Side-chain replacements in a minibinder against a DUF2255 family protein

The target is a DUF2255 family protein from Herbiconiux.

Target sequence: MNGWTADELDAIGASEELEISTLRADGTAHRFVPIWVVGLDGALYIRSSHGPESGWFRRAASAPHVIVRAGGVQREVVLRVAAPSATDIDRAYRDKYAVIGAAWIGDLLSPLASSTTREIVPTA

Starting binder sequence: MDYEELLARARALAPPGHEVEIVEYDPDGNLYVQVERASGEKFRVRINDHSEEEVVERVREELER

In silico complex, binder last:
Amino acid sequence: MNGWTADELDAIGASEELEISTLRADGTAHRFVPIWVVGLDGALYIRSSHGPESGWFRRAASAPHVIVRAGGVQREVVLRVAAPSATDIDRAYRDKYAVIGAAWIGDLLSPLASSTTREIVPTA
Amino acid sequence: MDYEELLARARALAPPGHEVEIVEYDPDGNLYVQVERASGEKFRVRINDHSEEEVVERVREELER
């Protein structure tokens, strides 16, 4: 299930953005949405900056097989509930984005955004 | 605003090898015309609170840089 290669983890972790596309029932992709992504202990995590009511997150929560692309990597993944604590994942976001994303990091660390934390896991 | 028309106009400005899409940037929640140049470099022009003409002109300006 958790099938990221070390090279993929490095490329995605170094990328400022990850683009996510939810899938329609017929398998066609919705418009990509650039979001933020963090790595922690060999896994990758995402959040909806503005909480669970965002369009892309609502679609992903109901149909959790999605396409992601970042740093030259594109994979089909499934979203699942994150096992690490919110504190550990918050630290990962601060480490990556507190300087380059200062204008937006506060929303990403809010309780509303934190409640949407998901691991992205390659399907194989 | 008619996003299909906006996208068509932006695509008409872009040289061959460029990719033009409309994206929602999750951190600020705004919509953008995103252009990926043939080189792989990207730029974004914000749609929110601008007229279609303003967006198209800004895309043109960025393409000419």
């Amino acid at each position: 299930m958790n099938g990221w290669t070390a090279d993929e983890l490095d490329a995605i972790g170094a990328s400022e953005e990850l683009e996510i596309s939810t899938l329609r029932a017929d398998g066609t992709a919705h418009r990509f949405v650039p979001i933020w992504v963090v790595g922690l202990d060999g896994a990758l995590y995402i959040r909806s900056s503005h909480g669970p009511e965002s369009g892309w997150f609502r679609r992903a929560a109901s149909a959790p097989h999605v396409i992601v692309r970042a740093g030259g990597v594109q994979r089909e993944v499934v979203l699942r509930v994150a096992a690490p604590s919110a504190t550990d994942i918050d630290r990962a976001y601060r480490d990556k984005y507190a300087v380059i994303g200062a204008a937006w990091i506060g929303d990403l660390l809010s309780p509303l955004a934190s409640s949407t934390t998901r691991e992205i896991v390659p399907t194989a | 605003m008619d996003y299909e028309e906006l996208l068509a106009r932006a695509r008409a400005l872009a040289p061959p090898g460029h990719e033009v899409e409309i994206v929602e940037y999750d951190p600020d929640g705004n919509l953008y015309v995103q252009v990926e140049r043939a080189s792989g470099e990207k730029f974004r022009v914000r749609i929110n609170d601008h007229s279609e003409e303003e967006v198209v002109e800004r895309v043109r300006e960025e393409l000419e840089r």

All structures and outcomes here are computed predictions that have not been checked by measurement.

Step 1. Problem: What consequence does Glu19Arg+Pro27Phe in the binder have for binding? Solution: Predicted binding becomes stronger. The starting design has no reliable placement on the target. Now the binder's loop residue Phe27 nestles against target Trp36, Ser49, Trp104 and Leu108, a largely hydrophobic patch suited to an aromatic ring, and its backbone hydrogen-bonds to target His50. Binder Arg19, on the first strand, lies near the like-charged target Arg69. This step cannot separate the replacements, and both pass into the parent, the best design so far.

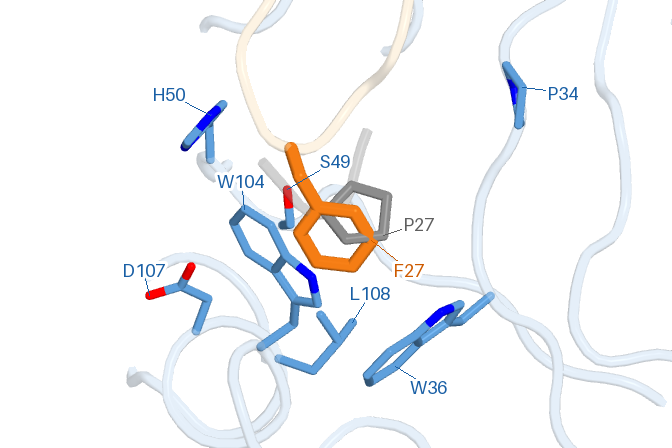
Pro27Phe, with the old side chain gray, the new one orange, and target Pro34, Trp36, Ser49, His50, Trp104, Asp107 and Leu108 blue. Here and below, any dashes link polar atoms that lie close in one sampled model; the discussion ignores those that don't recur across predictions.

Step 2. Problem: Does Gly29Lys weaken or strengthen the binder's grip? Solution: It greatly strengthens the predicted grip. Glycine at this second-strand position makes no lasting contact, whereas lysine lies against target His50. Binder Tyr25 and Asp26 also gain contact with target Pro34 and Val33, respectively, so the long side chain may help seat the neighbouring segment. Lys29 joins the parent.

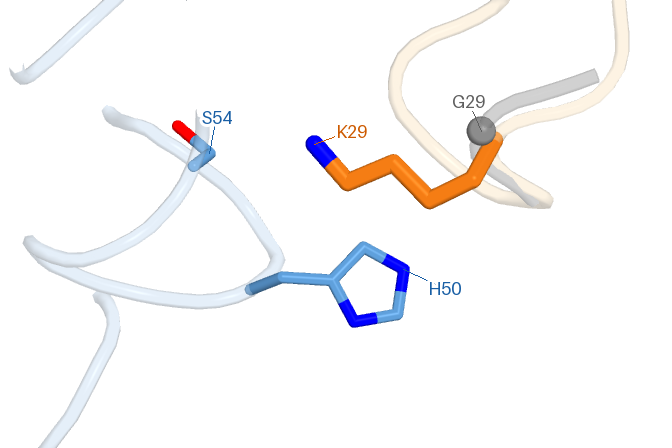
Gly29Lys with target His50 and Ser54.

Step 3. Problem: What's the binding verdict on Glu21Ile? Solution: Unfavorable, with weaker predicted binding. The first-strand glutamate forms a salt bridge with target Arg69, though it also sits near the negative target Glu19. Isoleucine instead touches target Phe32. New salt bridges join binder Arg19 to target Glu19 and binder Glu36 to target Arg69, but Glu36 also approaches target Glu19. The rearranged charges apparently fail to make up for the original bridge, and the parent keeps Glu21.

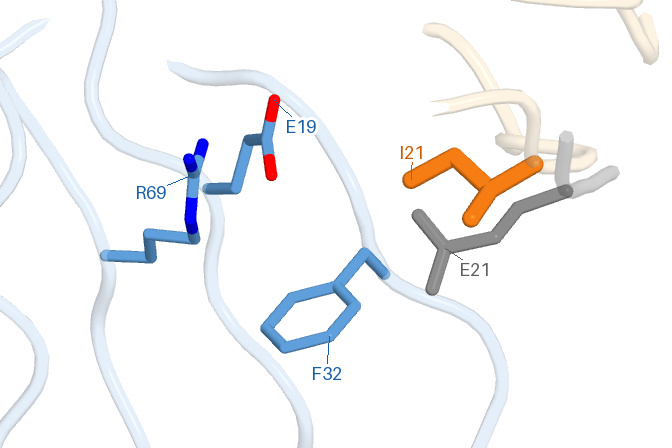
Glu21Ile with target Glu19, Phe32 and Arg69.

Step 4. Problem: What does Asp26Lys+Arg44Ile do to binding? Solution: Modelled binding becomes far weaker, with no dependable placement. In the parent, loop residue Asp26 fits against target Val33, Ile35 and Trp56 and hydrogen-bonds to target Ser49 and Trp56. Binder Arg44, on the third strand, pairs with target Glu17 and touches target Pro34. Lysine cannot accept hydrogen bonds as aspartate does, and isoleucine cannot form a salt bridge, so either could be responsible. Neither is kept.

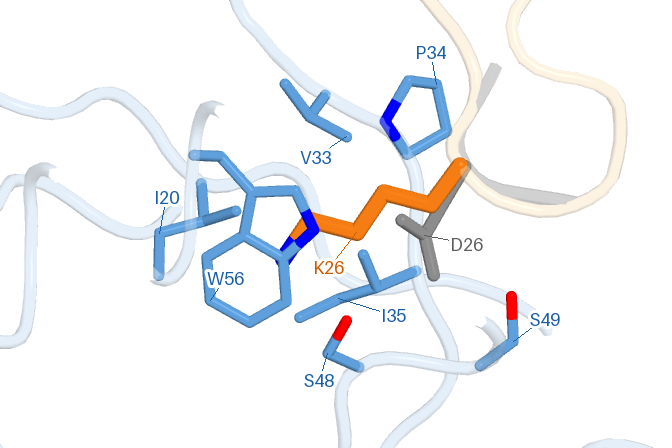
Asp26Lys overlaid on the parent's pose, with target residues including Val33, Ile35, Ser49 and Trp56.

Step 5. Problem: Could you tell me whether Glu41Arg weakens or strengthens the grip? Solution: Neither, as the predicted grip is essentially unchanged. This third-strand position has no sustained contact with the target before or after, which probably explains why reversing its charge matters so little. The parent retains Glu41.

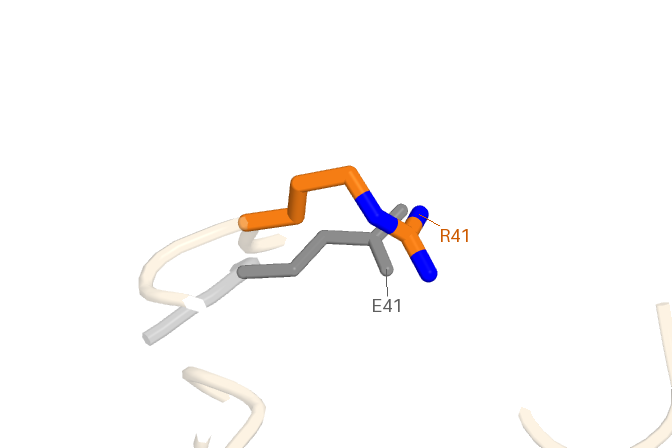
Glu41Arg, with no target residue near enough to draw.

Step 6. Problem: What's the verdict on Glu21Lys+Val23Arg+Glu24Leu? Solution: Unfavorable, with far weaker predicted binding and no clear docking position. All three lie on the binder's first strand, where Glu21 pairs with target Arg69, Val23 rests on target Phe32 and Pro34, and Glu24 shares a backbone hydrogen bond with that same Phe32. Lysine may repel the arginine, and a bulky charge may suit valine's hydrophobic site poorly, but no replacement is tested alone. The parent stands.

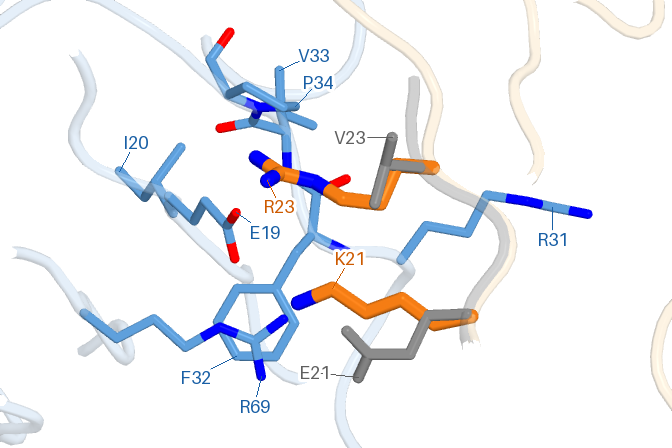
Val23Arg and Glu21Lys overlaid on the parent's pose, with target residues including Glu19, Phe32, Pro34 and Arg69.

Step 7. Problem: What consequence does Lys29Pro have? Solution: Predicted binding becomes weaker. Proline gives up lysine's contact with target His50, and binder Asp26 loses its contacts with target Val33 and Ile35 and its hydrogen bond to the target Ser49 backbone. Binder Glu24 gains a salt bridge to target Arg31, and binder Phe27 now leans on target His50, but these seem insufficient to offset the loosened loop. Lys29 stays.

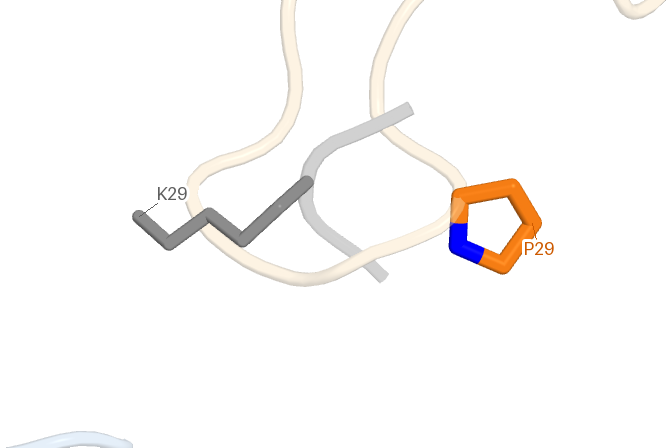
Lys29Pro, with the parent overlaid on the new pose and no target residue near enough to draw.

Step 8. Problem: Does Asp28Thr loosen or tighten the grip? Solution: It loosens the modelled grip. This loop aspartate only grazes target His50 and Trp104. Threonine makes fuller contact with that tryptophan, and binder Lys29 gains a hydrogen bond to target Ser54. These contacts do not explain the decline, and the parent keeps Asp28.

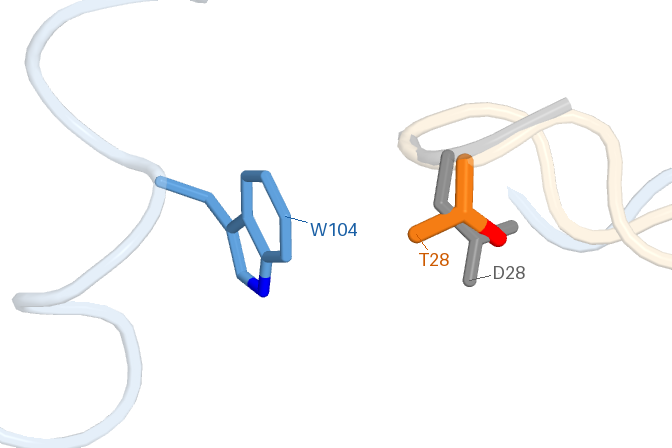
Asp28Thr with target Trp104.

Step 9. Problem: What's the binding verdict on Ile22Tyr? Solution: Unfavorable, with far weaker computed binding. The first-strand isoleucine lies against target Arg31, whereas tyrosine merely brushes target Arg31 and Phe32. Binder Asp26 also loses its contact with target Val33 and its backbone hydrogen bond to target His50. The larger ring may shift the strand and disturb the loop beyond it. Ile22 stays.

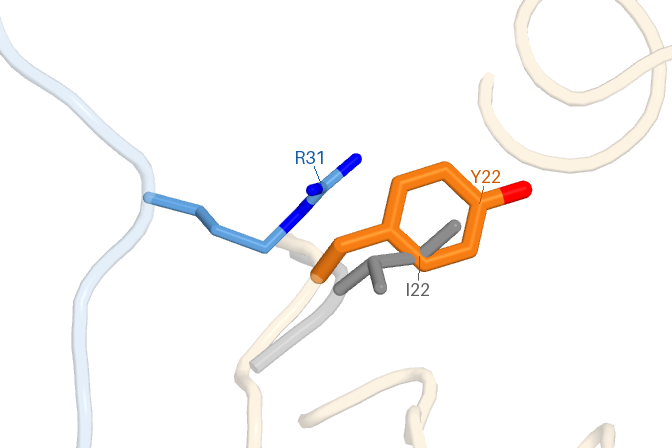
Ile22Tyr with target Arg31.

Step 10. Problem: What happens to binding with Phe27Pro? Solution: It is predicted to become far weaker, and the binder's placement turns uncertain. This reversal removes the ring that meets target Trp36, Ser49, Trp104 and Leu108. Proline offers less hydrophobic surface and may also constrain the backbone that hydrogen-bonds to target His50. Made alone, the replacement shows that the parent depends on Phe27, which is retained.

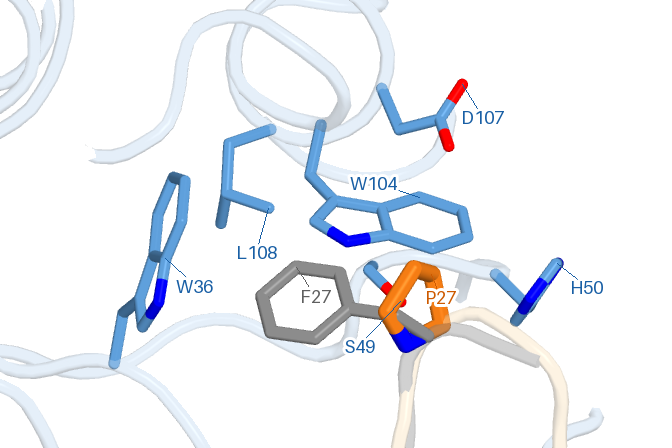
Phe27Pro overlaid on the parent's pose, with target residues including Trp36, His50, Trp104 and Leu108.

Step 11. Problem: Would you expect Glu24Arg+Tyr25Arg+Gln34Arg to weaken or strengthen the grip? Solution: It greatly weakens the predicted grip, leaving no convincing complex. In the parent, Glu24 bonds backbone to backbone with target Phe32, Tyr25 covers target Pro34, and second-strand Gln34 hydrogen-bonds to target Glu19. Three arginines may bring too much bulk and positive charge, though their separate effects are unknown. None is kept.

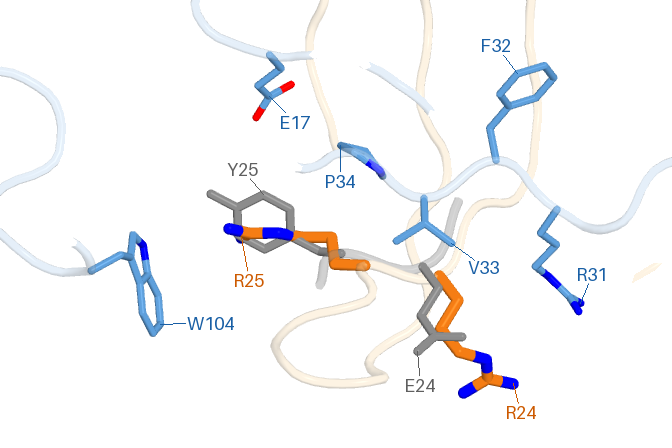
Tyr25Arg and Glu24Arg overlaid on the parent's pose, with target residues including Arg31, Phe32 and Pro34.

Step 12. Problem: What's the verdict on Glu21Lys+Glu24Val+Asp26Ser? Solution: Unfavorable, with far weaker modelled binding and no settled placement. The binder gives up the acid that pairs with target Arg69 and the aspartate that bonds to target Ser49 and Trp56. Valine could in principle keep the backbone bond to target Phe32, so the other two replacements are likelier, but unproven, causes. The parent is unchanged.

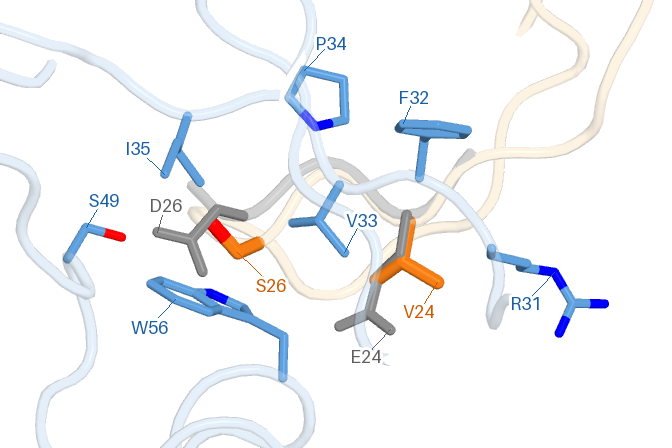
Asp26Ser and Glu24Val overlaid on the parent's pose, with target residues including Phe32, Ser49 and Trp56.

Step 13. Problem: What consequence does Arg19Gly+Asp26Ser have? Solution: Predicted binding becomes far weaker, again without a reliable complex. Glycine removes a positive charge near target Arg69 but may make the binder's first strand floppier. Serine is probably too short to reproduce aspartate's hydrogen bonds to target Ser49 and Trp56. Binder Asp26 is the common factor with steps 4 and 12, though none of these isolates it. Both replacements are dropped.

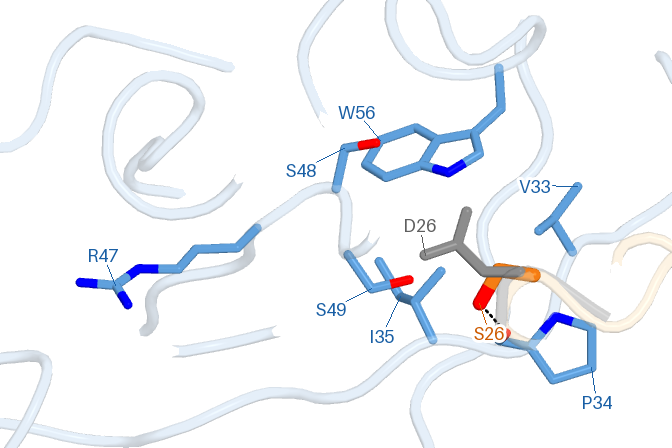
Asp26Ser with target residues including Val33, Ile35, Ser49 and Trp56.

Step 14. Problem: Does Glu21Asn+Lys42His weaken or strengthen the grip? Solution: It greatly weakens the computed grip. Binder Glu21 and third-strand Lys42 form salt bridges with target Arg69 and Glu19, respectively. Asparagine scarcely reaches target Arg69, and histidine only skims target Glu17. Losing both charge pairs plausibly explains the result, with each one's share unknown. The parent stands.

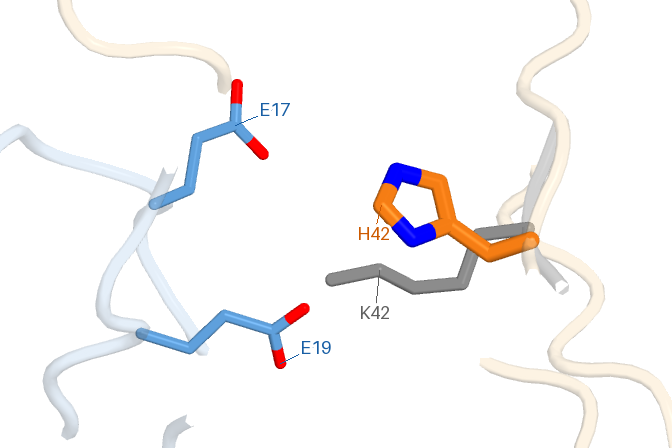
Lys42His with target Glu17 and Glu19.

Step 15. Problem: What's the binding verdict on Tyr25Trp+Asn30Lys+Asp49Gly? Solution: Favorable, with stronger predicted binding. Tryptophan preserves tyrosine's contact with target Pro34, reaches target Trp104 and hydrogen-bonds to target Glu17. Binder Lys29 gains a hydrogen bond to target Ser54, while binder Asp26 loses contact with target Val33. Binder positions 30, on the second strand, and 49, in a loop, make no lasting target contact before or after. The larger ring is thus a plausible cause, though it is not tested alone. All three join the parent.

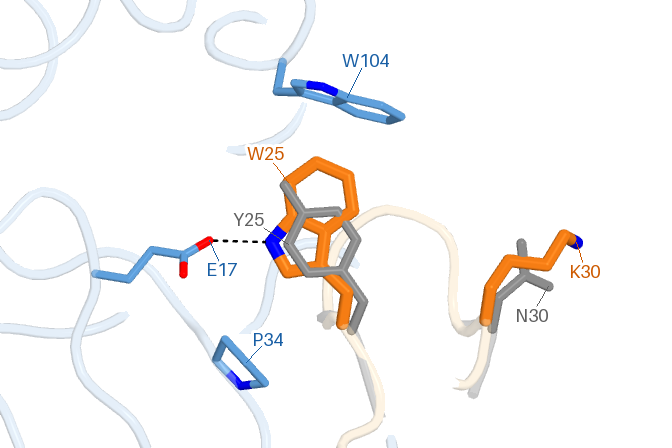
Tyr25Trp and Asn30Lys with target Glu17, Pro34 and Trp104.

Step 16. Problem: What does Lys29Gly+Glu61Arg do to binding? Solution: Predicted binding becomes far weaker. Glycine hardly reaches target His50 and loses the hydrogen bond to target Ser54. Binder Arg19 also slips off target Arg69, although binder Lys42 gains a salt bridge with target Glu17. Position 61, in the binder's second helix, has no regular target contact either way. Together with steps 2 and 7, this points to the loss of Lys29. Neither replacement is kept.

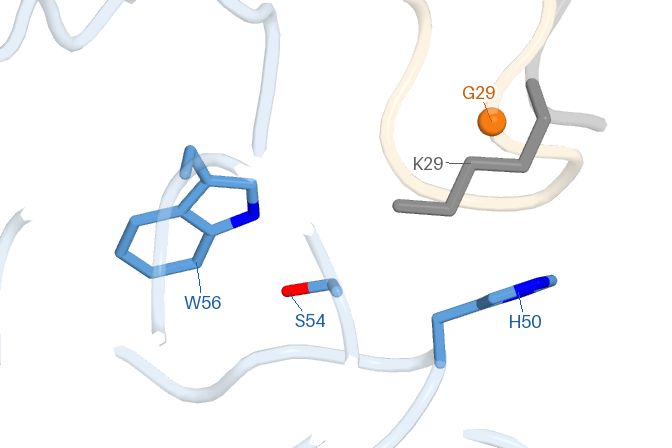
Lys29Gly with target His50, Ser54 and Trp56.

The best design overall comes from step 15 and carries Glu19Arg+Tyr25Trp+Pro27Phe+Gly29Lys+Asn30Lys+Asp49Gly. It is predicted to bind far better than the start, through a confidently modelled interface.

Final binder sequence: MDYEELLARARALAPPGHRVEIVEWDFDKKLYVQVERASGEKFRVRINGHSEEEVVERVREELER

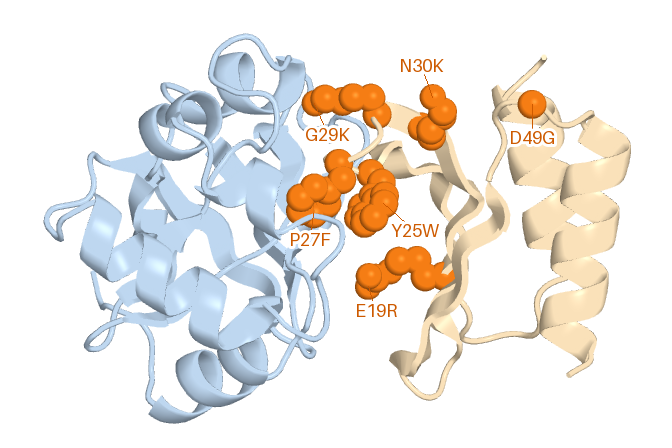
The final complex, with the target pale blue, the binder pale orange and side chains that differ from the start as orange spheres.

What, then, does this target want? The predictions favor a binder strand that bonds to the backbone of target Phe32 and leads into a closely fitted loop. Single replacements give the clearest support to aromatic Phe27 against target Trp36, Trp104 and Leu108, long Lys29 beside target His50, branched Ile22 against target Arg31, and acidic Glu21 opposite target Arg69. They also favor binder Asp28 over threonine, for unclear reasons.

Combined replacements suggest keeping the binder's Asp26 as a hydrogen-bond acceptor for target Ser49 and Trp56, its hydrophobic Val23 and Trp25 around target Pro34, its polar Gln34 and basic Lys42 facing target Glu19, and its basic Arg44 facing target Glu17. The predictions disfavor proline at binder position 27 or 29, glycine at 29, tyrosine at 22, loss of the charge pairs, and clusters of positive charge across binder positions 21 to 26.